Scientist: One valine on the target, a DUF3365 domain-containing protein from Halieaceae, sits against phenylalanine and methionine side chains of an 85-residue minibinder.

The target is: MRKIYTVLSLITCAVAANSNFAATPDQEVLIAEAQGLVNAFAGRLKPELKQALSDGGPTLAIEVCASQAPKIADALAAESGWSVSRVSLKERNATRAKADDWERAVLEEFDQRAAAGEPPPAINTSDIRNGQFRYMQAQGVEGVCLLCHGEELSEEVRTSLEQYYPDDMATGYSLGQVRGAISLSREF

The starting binder is: MLSEEELERIMALTRRLKREVDAAFDEMDAIESRGERVSEALARRFRDLSLEHSAAQRLLYENGGYERFKREEQREFNRIYFGEQ

Colleague: That is target Val144. All structures and outcomes here are computed predictions, not measurements.

Scientist: What about binder Arg58 to Ile? The arginine, on helix 2, forms a salt bridge with target Glu156.

Colleague: That mutant is predicted to bind much more weakly than the start, with no reliable pose. Losing the charge pair probably costs it.

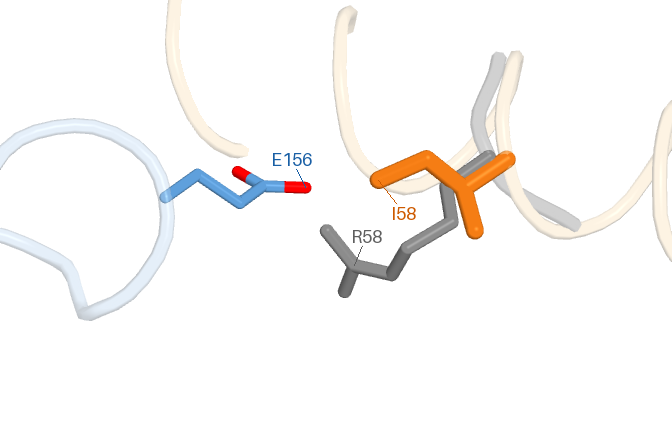
Arg58 to Ile overlaid near target Glu156, with the old side chain gray, the new orange and target residues blue. The close-ups each come from a single predicted structure, whose polar contacts are dashed; the text goes by what most predictions agree on, which may be fewer bonds.

Scientist: Nearby, binder Gln57 hydrogen-bonds to the backbone of target Asp55. And Gln57 to Glu?

Colleague: Predicted affinity decreases sharply, and the placement is uncertain. Glutamate cannot donate a hydrogen bond, and Asp55 may repel it.

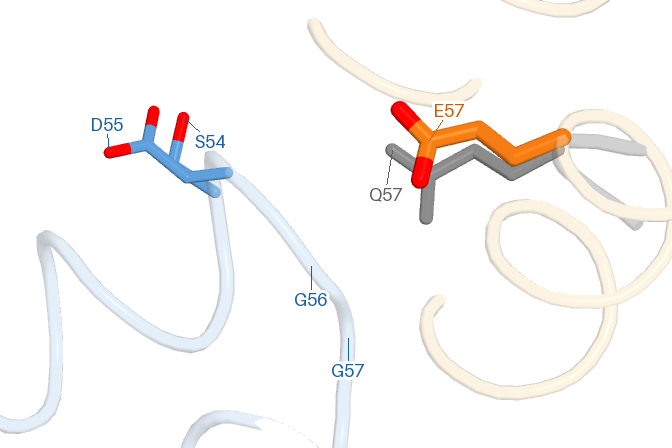
Gln57 to Glu overlaid near target Ser54 to Gly57.

Scientist: Take binder Lys18 to Tyr with His53 to Tyr. The lysine rests on target Ser54; the histidine grazes target Leu53 and Ser54.

Colleague: The pair is predicted to be damaging. No dependable pose emerges; either ring might crowd this patch.

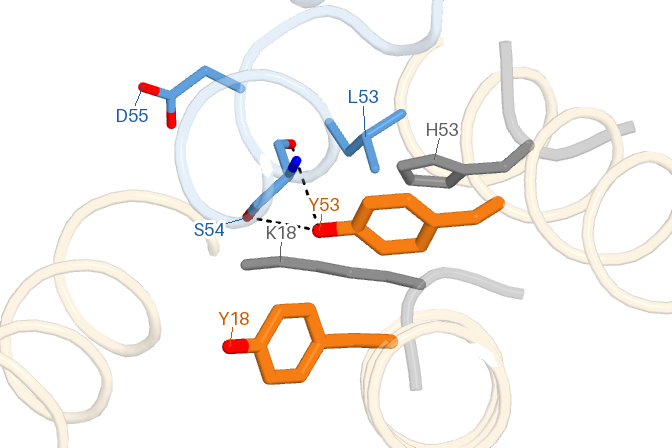
Lys18 to Tyr and His53 to Tyr by target Leu53, Ser54 and Asp55.

Scientist: How about binder Glu32 to Ala with Phe46 to Trp? Glu32 hydrogen-bonds to the target's Gly143 backbone and lies against its like-charged Glu142. Phe46 touches target Val144.

Colleague: This mutant is predicted to bind far more weakly, without a clear pose. The lost bond or the larger ring could outweigh any relief from repulsion.

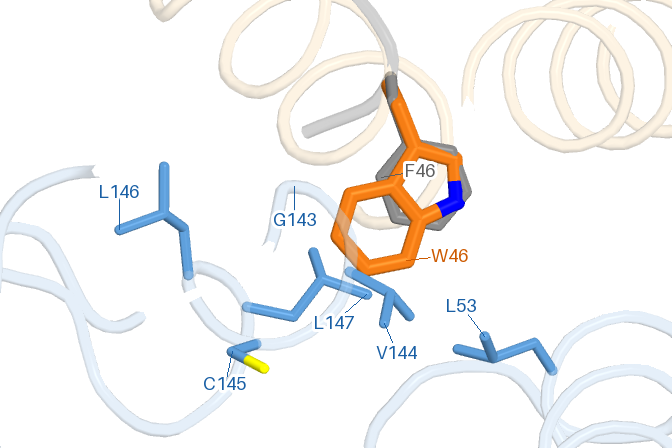
Phe46 to Trp overlaid near target Leu53, Val144 and Leu147.

Scientist: Binder Phe25, on helix 1, covers target Lys50, Leu53 and Val144, while binder Ser54 hydrogen-bonds to target Glu156. What of Phe25 to Asp with Ser54 to His?

Colleague: Predicted affinity decreases, and the binding mode is unresolved. Aspartate seems ill suited to that greasy patch, though the histidine may contribute.

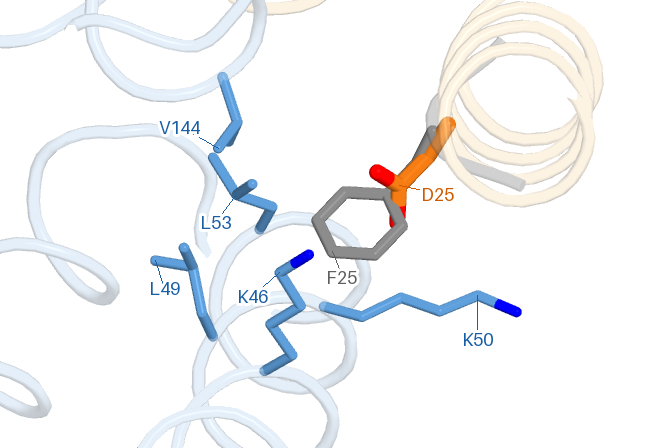
Phe25 to Asp overlaid near target Lys50, Leu53 and Val144.

Scientist: And binder Phe25 to Trp, at that same patch, with Leu59 to Ile, where the leucine has no lasting target contact?

Colleague: Together they are predicted to be advantageous, giving the best design so far. Trp25 keeps the old contacts and adds target Leu49, and binder Phe46 reaches target Leu53. Ile59 stays clear. Broader nonpolar packing is plausible, but neither edit is isolated.

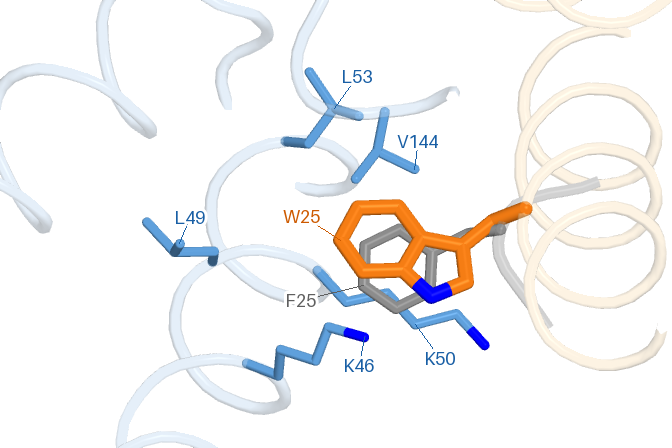
Phe25 to Trp among target Leu49, Lys50, Leu53 and Val144.

Scientist: On that design, what does binder Ser50 to Ala do? The serine sits against target Leu147.

Colleague: Predicted affinity increases, so the edit stays. Alanine touches the same leucine, probably suiting it better than a hydroxyl while also favoring the helix.

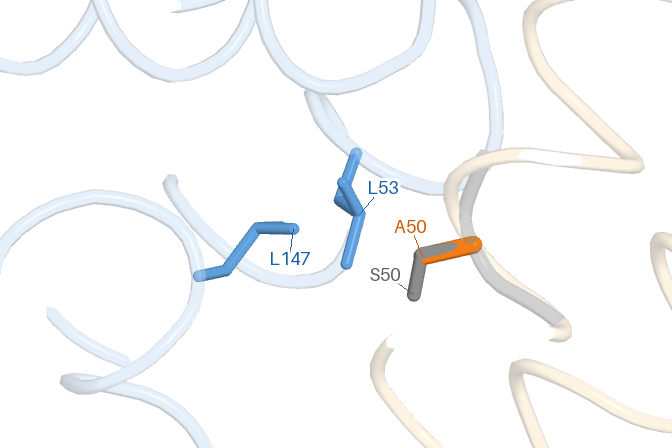
Ser50 to Ala beside target Leu53 and Leu147.

Scientist: Consider binder Arg37 to Lys with Leu51 to Ala. The loop arginine now only brushes target Leu175; Leu51 contacts target Leu147 and Ser154.

Colleague: They are predicted to be very damaging against the best design so far. Alanine may be too short, but with no trustworthy pose and both edits present, the cause is unclear.

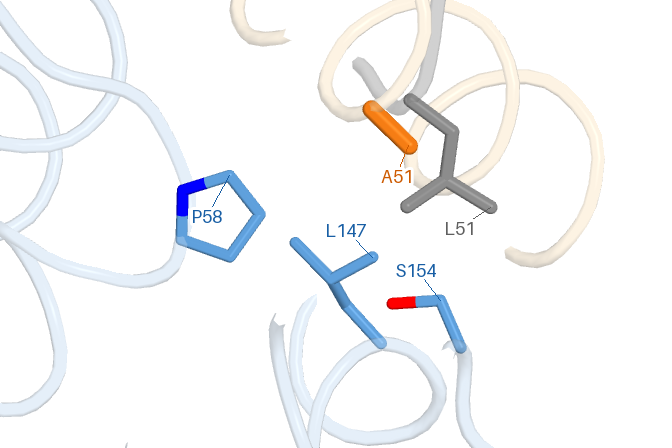
Leu51 to Ala overlaid near target Pro58, Leu147 and Ser154.

Scientist: Binder Arg47 hydrogen-bonds to the backbone of target Glu152. What happens with Arg47 to Leu?

Colleague: Predicted affinity falls steeply. Leucine packs against target Leu146 and Leu147, but binder Leu51 loses target Ser154. The greasy contacts apparently cannot replace the polar anchor.

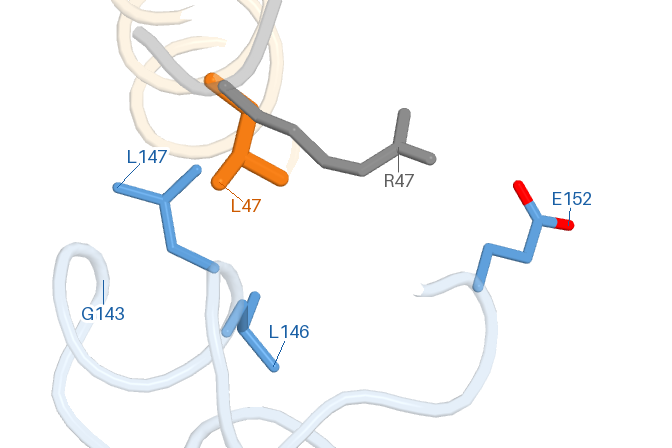
Arg47 to Leu near target Leu146, Leu147 and Glu152.

Scientist: What about binder Gln57 to Phe, at the backbone bond to target Asp55?

Colleague: It is predicted to be tolerated, with little change, and is not kept. The ring meets target Gly56 and binder Val21 gains target Leu53, while binder Tyr66 loses its bond to the Asp55 backbone. Gains and losses may cancel.

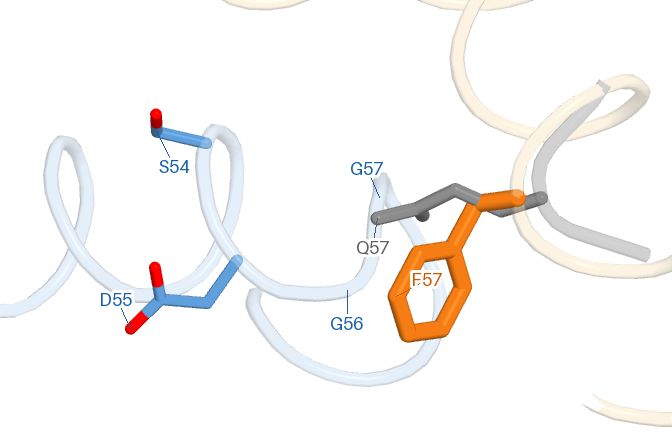
Gln57 to Phe beside target Ser54 to Gly57.

Scientist: Suppose Gln57 to Phe comes with binder His53 to Leu, where the histidine now leans on target Ser54?

Colleague: That mutant is predicted to bind more tightly, and both edits are kept. Phe57 spreads over target Ser54, Asp55 and Gly56, binder Lys18 bonds to that serine's backbone, and Val21 again meets target Leu53, which the new leucine only skims. Since Phe57 alone changes little, the leucine seems to matter, perhaps by letting its neighbors settle.

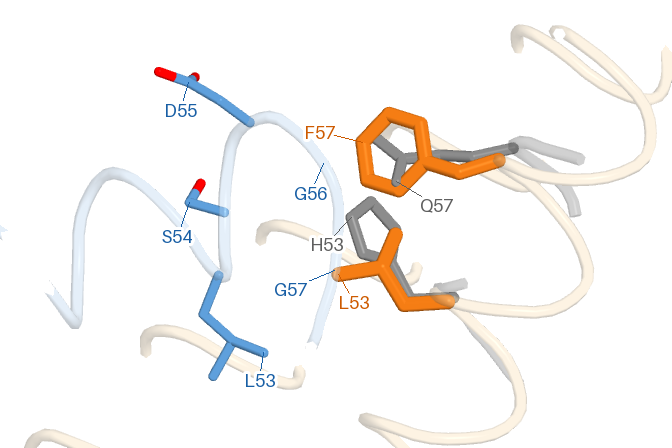
Gln57 to Phe and His53 to Leu along target Leu53 to Gly57.

Scientist: Binder Lys18 now hydrogen-bonds to target Ser54 and pairs with target Asp55, both also under the ring. What of Lys18 to Ala with Phe57 to Ala?

Colleague: Predicted affinity decreases greatly, leaving no credible pose. Stripping both polar bonds and packing likely releases this stretch, though each edit's share is unknown.

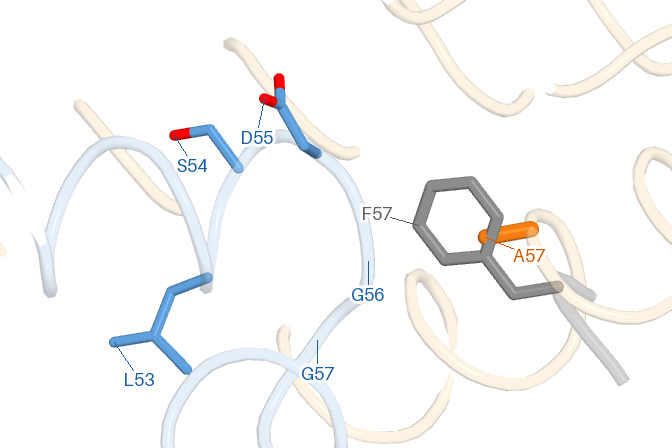
Phe57 to Ala beside target Leu53 to Gly57.

Scientist: And binder Leu51 to Asn? The leucine rests on target Ser154.

Colleague: The edit is predicted to be advantageous and joins the best design so far. Asparagine only lightly touches target Pro58, Leu147, Ser154 and Val157, which hardly explains the gain. An amide may suit the serine's polar surroundings.

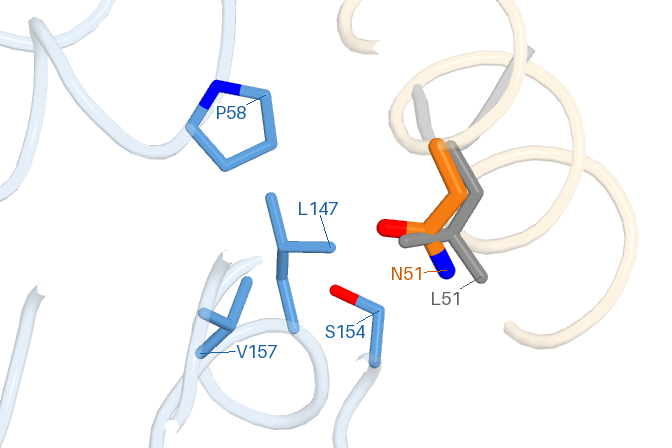
Leu51 to Asn among target Pro58, Leu147, Ser154 and Val157.

Scientist: Binder Asp29 makes a salt bridge with target Lys46. How does Asp29 to Glu fare?

Colleague: Predicted affinity is essentially unchanged, and aspartate stays. Glutamate makes only glancing contact with the lysine, suggesting that the exact bridge geometry matters little.

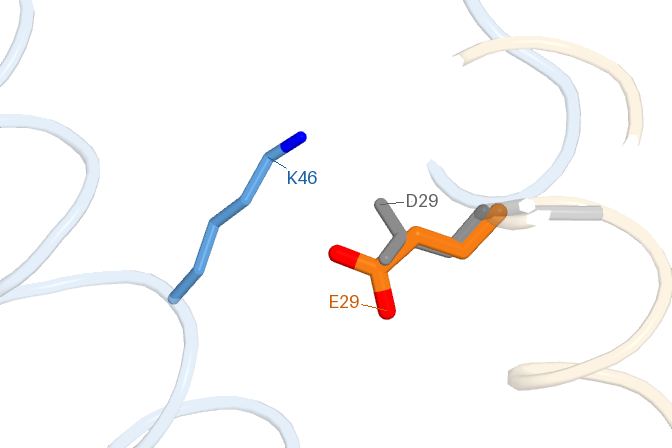
Asp29 to Glu beside target Lys46.

Scientist: What about binder Ser54 to Gly? The serine touches target Pro58 and hydrogen-bonds to target Glu156.

Colleague: It is predicted to bind more tightly and is kept. Glycine just brushes target Gly57, Pro58 and Glu156. The contacts give no clear reason; perhaps less bulk lets the helix approach.

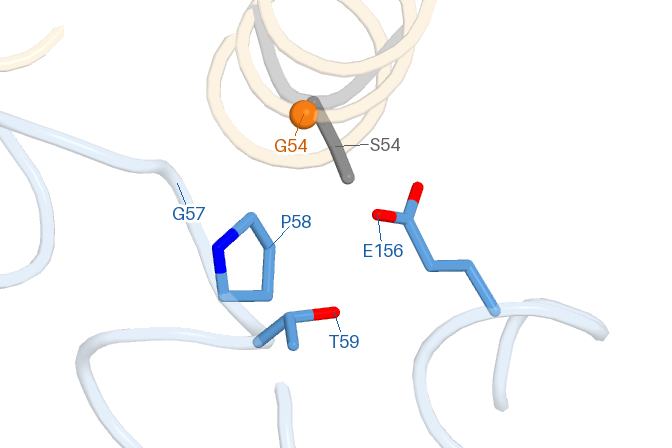
Ser54 to Gly near target Gly57, Pro58 and Glu156.

Scientist: Which design is best overall?

Colleague: That last mutant, predicted to bind far more tightly than the start: MLSEEELERIMALTRRLKREVDAAWDEMDAIESRGERVSEALARRFRDLANELGAAFRILYENGGYERFKREEQREFNRIYFGEQ

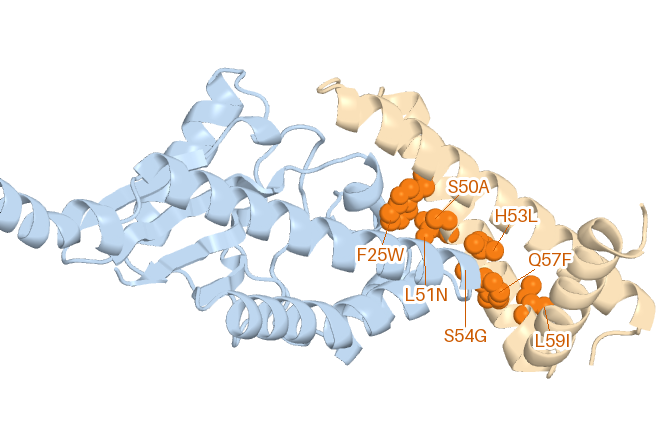
The final complex, target pale blue and binder pale orange, with changed side chains as orange spheres.

Scientist: So what does this target want?

Colleague: The predictions favor a nonpolar core: binder Trp25, Phe46 and small Ala50 over the patch formed by target Leu49, Leu53, Val144 and Leu147. Along target Ser54 to Gly57, they favor binder Lys18 for polar bonds and Phe57 for packing, accompanied by Leu53, with tiny Gly54 nearby.

Around that core, binder Arg47 finally pairs with target Glu152, Asn51 hydrogen-bonds to target Ser154, and binder Asp26 and Asp29 meet target Lys50 and Lys46. The predictions argue against an acid at binder position 57, and against swapping Arg47 or Arg58 for greasy side chains, even though Arg58 shows no steady contact in the final complex.